# Mutating a nanobody against a tail assembly chaperone

The target was a tail assembly chaperone from a viral metagenome.

Target sequence: MLKIDLDIELEPLLTVTLGGQEYVVTDIRPQDAMDMSQLTGSDIVKLQELLAKVTGAPAETVGALGLRKTRKLIDAILTAIEEEAKAEAEKAKKGQEVRE

Starting nanobody: QVQLVESGGGLVQAGGSLRLSCTASGRTSSVIAMAWFRQAPGKERDRVSAIQVPRGRTWYHDSVKGRFTISRDNAKNTVYLQMNSLKPEDTAVYYCAAFAPNKRSLHWLTVYWGQGTQVTVSS

Co-folded model of the target and the binder:
Amino acid sequence: MLKIDLDIELEPLLTVTLGGQEYVVTDIRPQDAMDMSQLTGSDIVKLQELLAKVTGAPAETVGALGLRKTRKLIDAILTAIEEEAKAEAEKAKKGQEVRE
Amino acid sequence: QVQLVESGGGLVQAGGSLRLSCTASGRTSSVIAMAWFRQAPGKERDRVSAIQVPRGRTWYHDSVKGRFTISRDNAKNTVYLQMNSLKPEDTAVYYCAAFAPNKRSLHWLTVYWGQGTQVTVSS
Repeated sequence: MLKIDLDIELEPLLTVTLGGQEYVVTDIRPQDAMDMSQLTGSDIVKLQELLAKVTGAPAETVGALGLRKTRKLIDAILTAIEEEAKAEAEKAKKGQEVRE
Repeated sequence: QVQLVESGGGLVQAGGSLRLSCTASGRTSSVIAMAWFRQAPGKERDRVSAIQVPRGRTWYHDSVKGRFTISRDNAKNTVYLQMNSLKPEDTAVYYCAAFAPNKRSLHWLTVYWGQGTQVTVSS
């Protein structure tokens, strides 16, 4: 028996305002994490290209950010992902304890 | 600050199956993604598959799509790679990797590596 729930939507990870427009970050793809692991602060153009993919914002909008705003954006995204990972781990641990 | 231990490698005939496991310990609450890489003799370490920790979104290299499946047991901090329909070109040392944010250096993510487990596929 096939069951599909079309009302389930991914909750946003965070919402960012760039150039007067709002963009919703739903998640970060595992391949984006792997690409990000190869970048340093000196790779700002590549970092901004990755951030455009993650946010859905136009490349020129992200490219217009200064270094400080680029750092704030990536830090916010990483913090949100880390917080969700921690919360998900706590839910899984709580579920295991109930069954035992 | 994250330790990874792989298991499940071995020798298998072409067309066979193996299941690799990788368990993370230490400061695992910061891990946002886990992945499998492989390195054949004389080649660079290549991406095989990856999984996002919070929501479980997966990625597969085209060469393994439909044959390999990555999964994660959230409660045990363990990632698995089910390898089916194995081919001799899958022969390699398979490495588990974990990715965690690093806000205090020029690198945005820290990558932790396991020691690797050998997979050998004979014809």

Every structure and binding effect described here was computed, not measured.

## Tyrosine in place of Leu109

In our computational screen, tyrosine in place of Leu109 in the binder's CDR3 was predicted to weaken binding severely. The leucine had nestled against the target's helical Ala33, Met36 and Ser37. The mutant could not be placed reliably on the target, so crowding by the larger ring was only a guess. The starting design remained the incumbent.

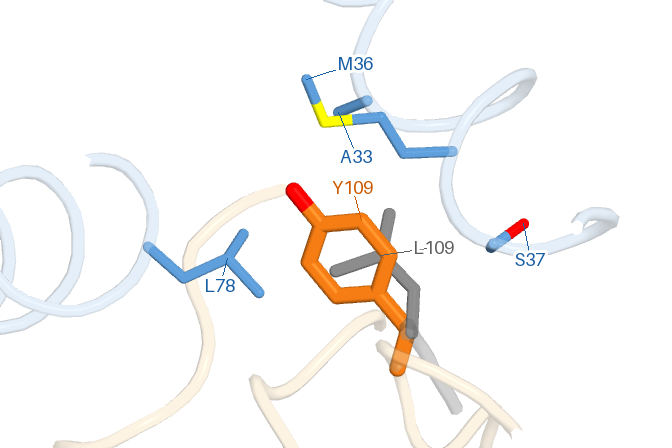
Tyrosine (orange) in place of binder Leu109 (gray), with target Ala33, Met36, Ser37 and Leu78 in blue. Each close-up shows one of several predicted models, with close polar atoms joined by dashes; the text counts only contacts that most of the models share.

## Glycine in place of Pro54

With glycine in place of Pro54 in CDR2, predicted affinity stayed near the incumbent's. Proline had rested on target Glu84 and Ala85, whereas glycine only grazed Ala85 and Glu88. Binder Val53 took up the packing on Ala85, perhaps compensating, while binder Arg57 left target Arg29. Proline stayed.

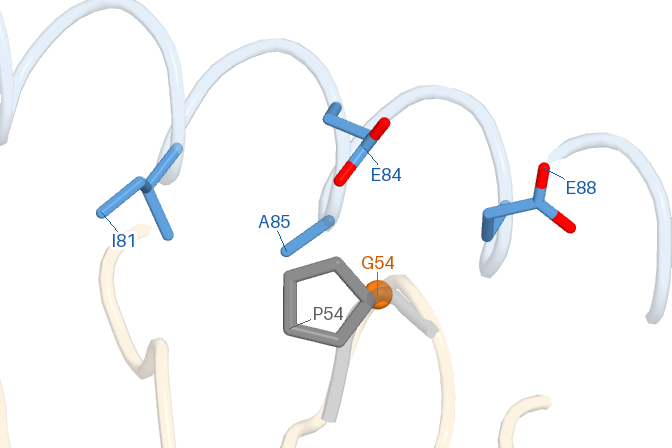
Glycine in place of binder Pro54, near target Glu84, Ala85 and Glu88.

## Glutamate in place of Phe99

Glutamate in place of Phe99 in CDR3 likely disfavored complex formation and was dropped. The ring had covered target Met34 and Ser37; glutamate merely brushed Ser37. Despite new contacts elsewhere, binder Phe37 also lost Met34, and binder Arg47 lost its salt bridge to target Asp35. A carboxylate was probably a poor substitute in the nonpolar shell around the methionine.

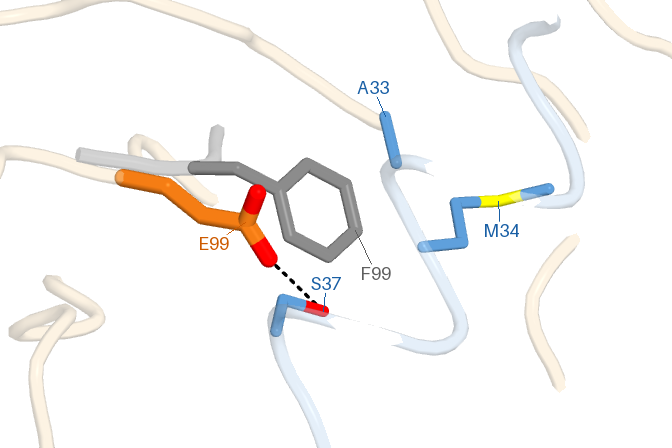
Glutamate in place of binder Phe99, with target Ala33, Met34 and Ser37.

## Leucine in place of Ile51

Leucine in place of Ile51 in CDR2 was predicted to leave binding essentially unchanged. Both isomers only skimmed target Pro30, so moving the branch presumably mattered little. A hydrogen bond appeared between binder Ser30 and target Glu82, but the incumbent stood.

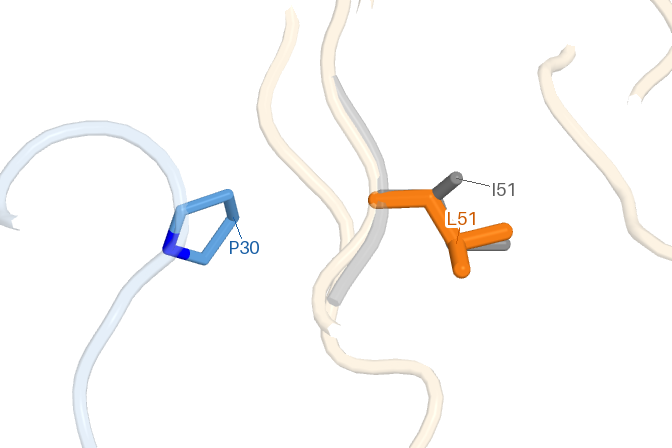
Leucine in place of binder Ile51, beside target Pro30.

## Histidine in place of Gln52

With histidine in place of Gln52 in CDR2, modelled affinity fell below the incumbent's. Both residues packed against target Pro30, but only glutamine hydrogen-bonded to the backbone of Ile28. The stiffer imidazole apparently could not put a donor where the flexible amide had, and glutamine was kept.

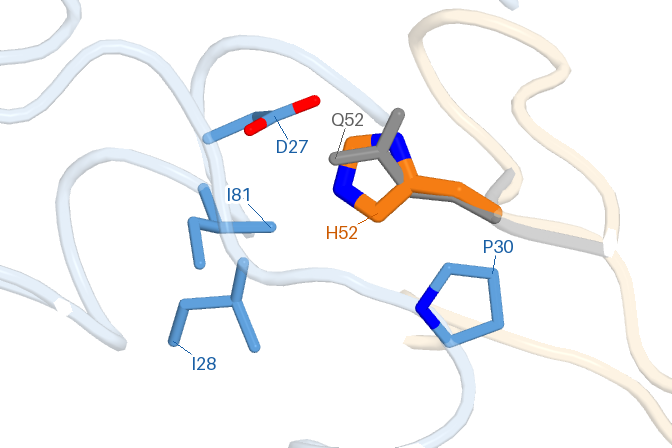
Histidine in place of binder Gln52, with target Asp27, Ile28 and Pro30.

## Methionine in place of Ile32

Methionine in place of Ile32 in CDR1 likely left complex formation unaffected. It preserved the contact with target Ile81 and reached Ile28 as well. The cost of ordering a flexible chain may have cancelled the extra packing, and the mutation was not adopted.

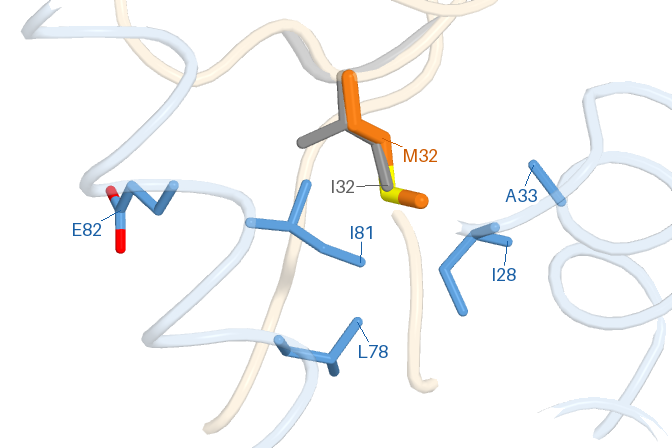
Methionine in place of binder Ile32, near target Ile28, Ala33 and Ile81.

## Phenylalanine in place of Ile32

In the screen, phenylalanine in place of Ile32 was predicted to strengthen binding. Where the binder's isoleucine had met target Ile81, the ring spanned Ile28, Ala33 and Ile81. Elsewhere, binder Pro54 traded target Ala85 for Glu88, and binder Trp108 slipped off target Met36. A broad, rigid side chain seemed to fill this hydrophobic patch better than either aliphatic one. This mutant became the incumbent.

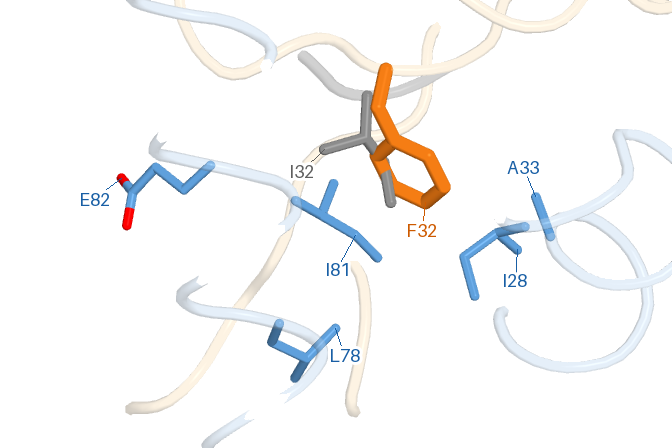
Phenylalanine in place of binder Ile32, with target Ile28, Ala33 and Ile81.

## Serine in place of Leu109

With serine in place of Leu109, computed affinity dropped far below that of the new incumbent. Serine scarcely reached target Ala33, Met36 and Ser37, all of which leucine had packed against, and binder Trp108 lost target Gly41. The small polar group probably left this helical face poorly covered. Leucine stayed.

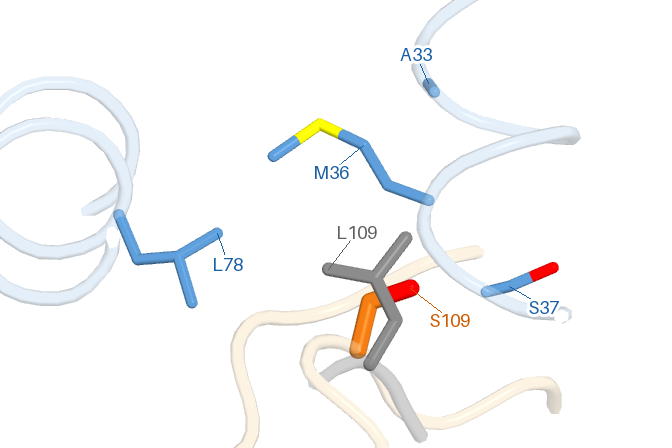
Serine in place of binder Leu109, with target Ala33, Met36 and Ser37.

## Glutamate in place of Phe32

Glutamate in place of Phe32 was expected to disfavor complex formation strongly and was discarded. No trustworthy arrangement of the complex emerged, so the new contacts were unknown. Since the binder's ring had lain among target Ile28, Ala33 and Ile81, the penalty for burying a charge there was a plausible cause.

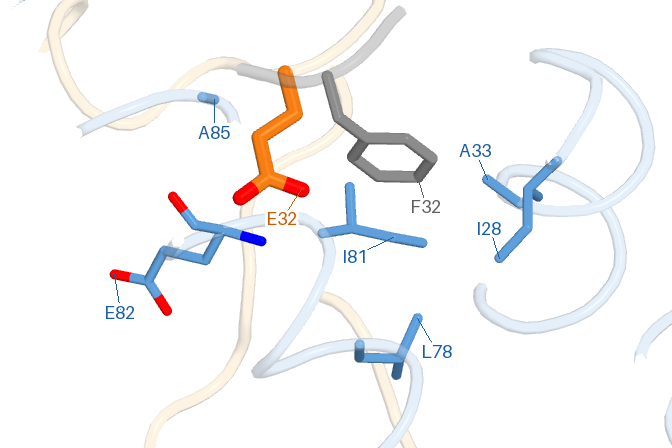
Glutamate in place of binder Phe32, with target Ile28, Ala33 and Ile81.

## Threonine in place of Leu109

Threonine in place of Leu109 was predicted to weaken binding. It held on to target Met36 but gave up Ala33 and Ser37. New contacts from binder Phe32 to target Leu78 and binder Ser105 to target Arg71 did not rescue it. Threonine's extra methyl may explain why it suffered less than serine, but leucine was retained.

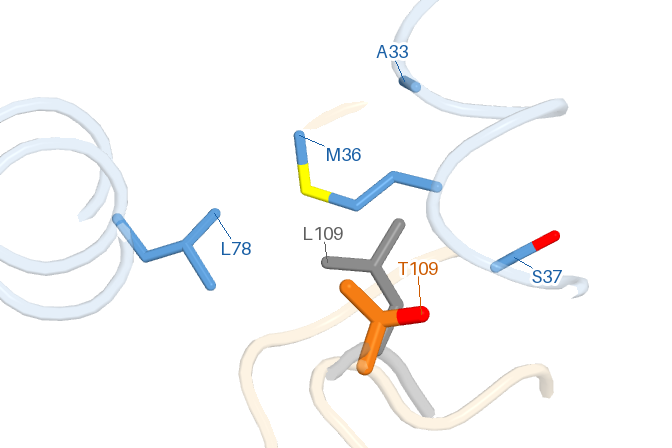
Threonine in place of binder Leu109, near target Ala33, Met36 and Ser37.

## Leucine in place of His107

With leucine in place of His107 in CDR3, predicted affinity diminished against the incumbent. Histidine had leaned on Thr40 in a target loop, while leucine found no lasting partner. The flat, polar ring may have suited that threonine better, and it stayed.

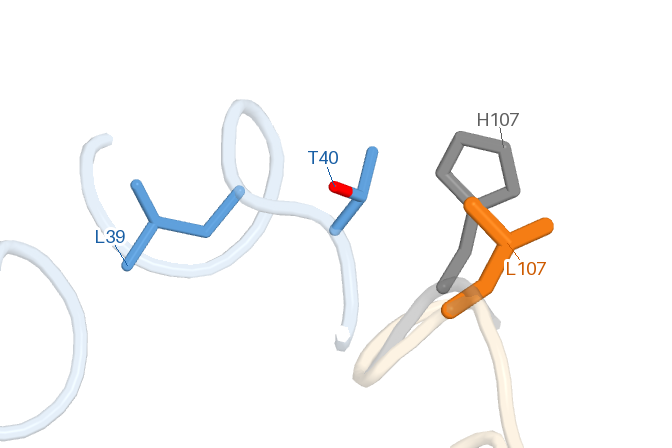
Leucine in place of binder His107, beside target Leu39 and Thr40.

## Isoleucine in place of Ala33

Isoleucine in place of Ala33 in the binder's CDR1 likely favored complex formation. The alanine had hardly reached the target's own Ala33; isoleucine packed against both that residue and Pro30, apparently filling spare nonpolar space. Binder Gln52 also gained a hydrogen bond to target Asp27, and binder Trp108 recovered target Met36. Ile33 joined Phe32 in the incumbent.

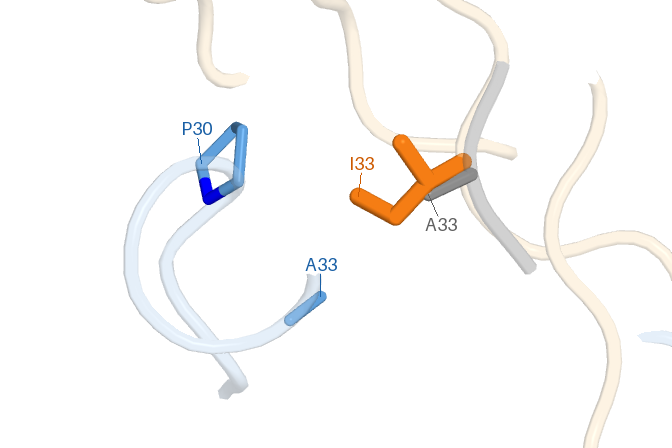
Isoleucine in place of binder Ala33, with target Pro30 and Ala33.

## Lysine in place of Trp108

Our screen predicted weaker binding with lysine in place of Trp108 in CDR3. The tryptophan had lodged among target Met36, Leu39, Thr40, Gly41, Leu47, Ile74 and Leu78, hydrogen-bonding to the Thr40 backbone. Lysine made no persistent contact, and the backbone hydrogen bond from binder Leu106 to Gly41 disappeared. A slender, charged chain presumably could not fill this largely hydrophobic pocket. Tryptophan was kept.

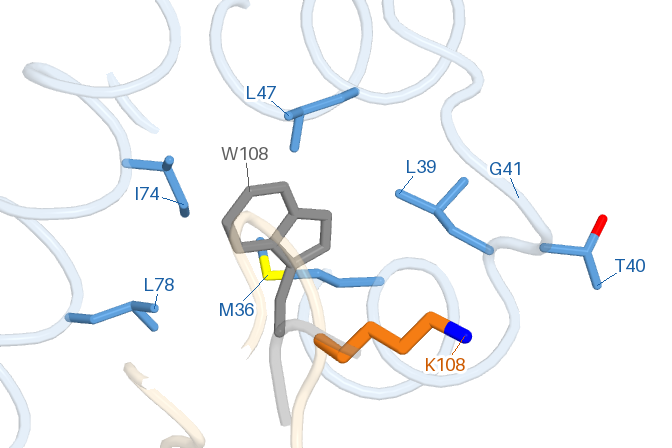
Lysine in place of binder Trp108, with target Met36, Leu39, Thr40, Leu47 and Ile74.

## Tyrosine in place of Leu109, alongside Phe32 and Ile33

With tyrosine in place of Leu109 on this background, modelled affinity fell far short of the incumbent's. This time the ring could be placed, keeping leucine's partners, target Ala33, Met36 and Ser37, and adding Leu78. However, binder Leu106 lost its backbone bond to target Gly41, and binder Gln52 and Arg55 stopped packing against target Pro30 and Asp27, respectively. The extra bulk may have disturbed the wider fit, and the mutant was set aside.

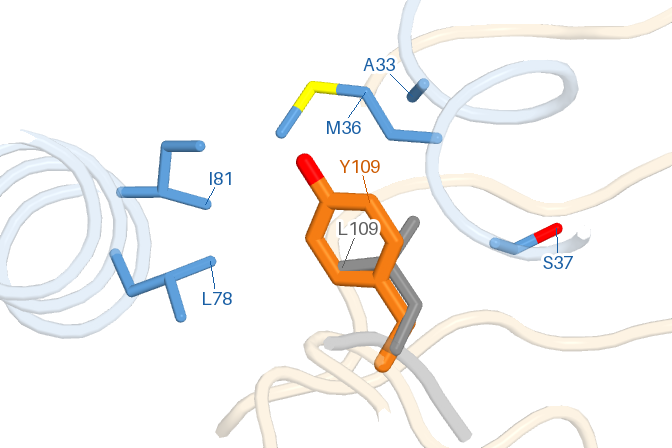
Tyrosine in place of binder Leu109, with target Ala33, Met36, Ser37 and Leu78.

## Glycine in place of Ser29

Glycine in place of Ser29 in CDR1 likely made no real difference to complex formation. The hydrogen bond to target Lys86 ran from backbone to backbone and survived, suggesting that the side chain was dispensable. The incumbent was unchanged.

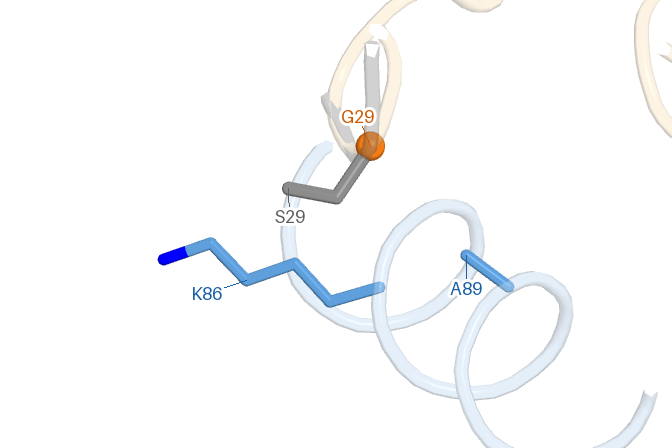
Glycine in place of binder Ser29, near target Lys86 and Ala89.

## Glycine in place of Pro54, alongside Phe32 and Ile33

On this background, glycine in place of Pro54 was predicted to strengthen binding and was carried forward. Proline had pressed against target Glu84 and Glu88; glycine just brushed Glu88. Binder Phe32 regained target Ile28, which it had by then lost, and binder Arg57 no longer sat close to the like-charged target Arg29, although binder Ile33 and Arg55 shed some packing. A freer loop may have let the remodelled CDR1 settle, which would fit the mutation's earlier neutrality, but glycine's own contacts did not explain the gain.

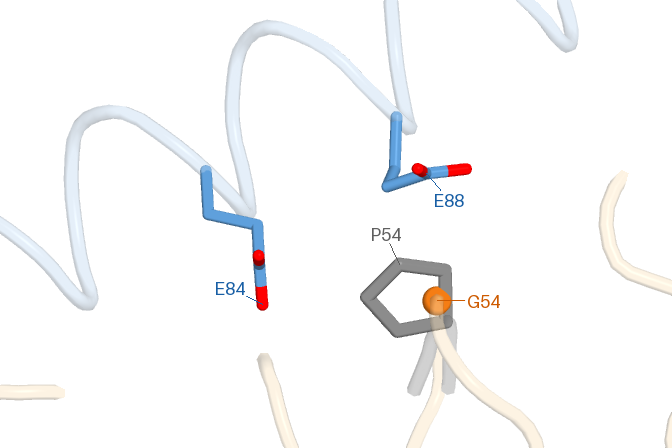
Glycine in place of binder Pro54, with target Glu84 and Glu88.

## Glycine in place of Ser105

With glycine in place of Ser105 in CDR3, computed affinity held at about the incumbent's level. Neither residue engaged the target consistently, so there was probably little to lose or gain. Serine remained.

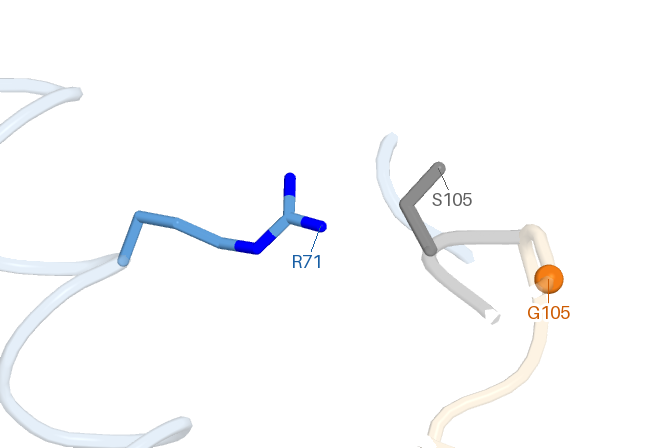
Glycine in place of binder Ser105, with target Arg71.

## The final design

The best design carried phenylalanine in place of Ile32, isoleucine in place of Ala33 and glycine in place of Pro54. Its interface was modelled with confidence, and its predicted binding was far better than that of the starting nanobody.

Final sequence: QVQLVESGGGLVQAGGSLRLSCTASGRTSSVFIMAWFRQAPGKERDRVSAIQVGRGRTWYHDSVKGRFTISRDNAKNTVYLQMNSLKPEDTAVYYCAAFAPNKRSLHWLTVYWGQGTQVTVSS

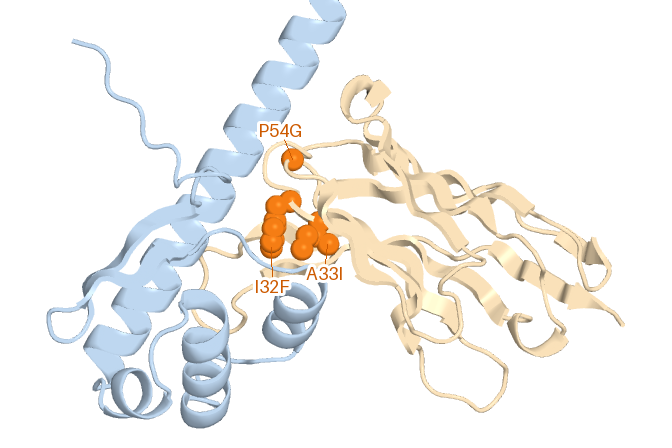
The final complex, with the target pale blue, the binder pale orange and the mutated positions 32, 33 and 54 as orange spheres.

## What this target wants from a binder

The predictions favored closely fitted nonpolar side chains at the heart of the interface. In CDR1, that meant an aromatic ring at position 32 over target Ile28, Ala33 and Ile81, and isoleucine at 33 against target Pro30. In CDR3, it meant phenylalanine at 99 on target Met34, tryptophan at 108 in the pocket lined by target Leu39, Leu47 and Ile74, and leucine at 109, where both smaller polar residues and the larger tyrosine fared worse.

Around that core, the models preferred the binder's Gln52, bonded to the target backbone, and His107 over the alternatives tried. Glycine at 54 helped only once CDR1 had been repacked, and the modest mutations at binder positions 29, 51 and 105 were neutral. The predictions argued against charges at 32, 99 or 108, and against added bulk that won a local contact at the expense of the surrounding ones.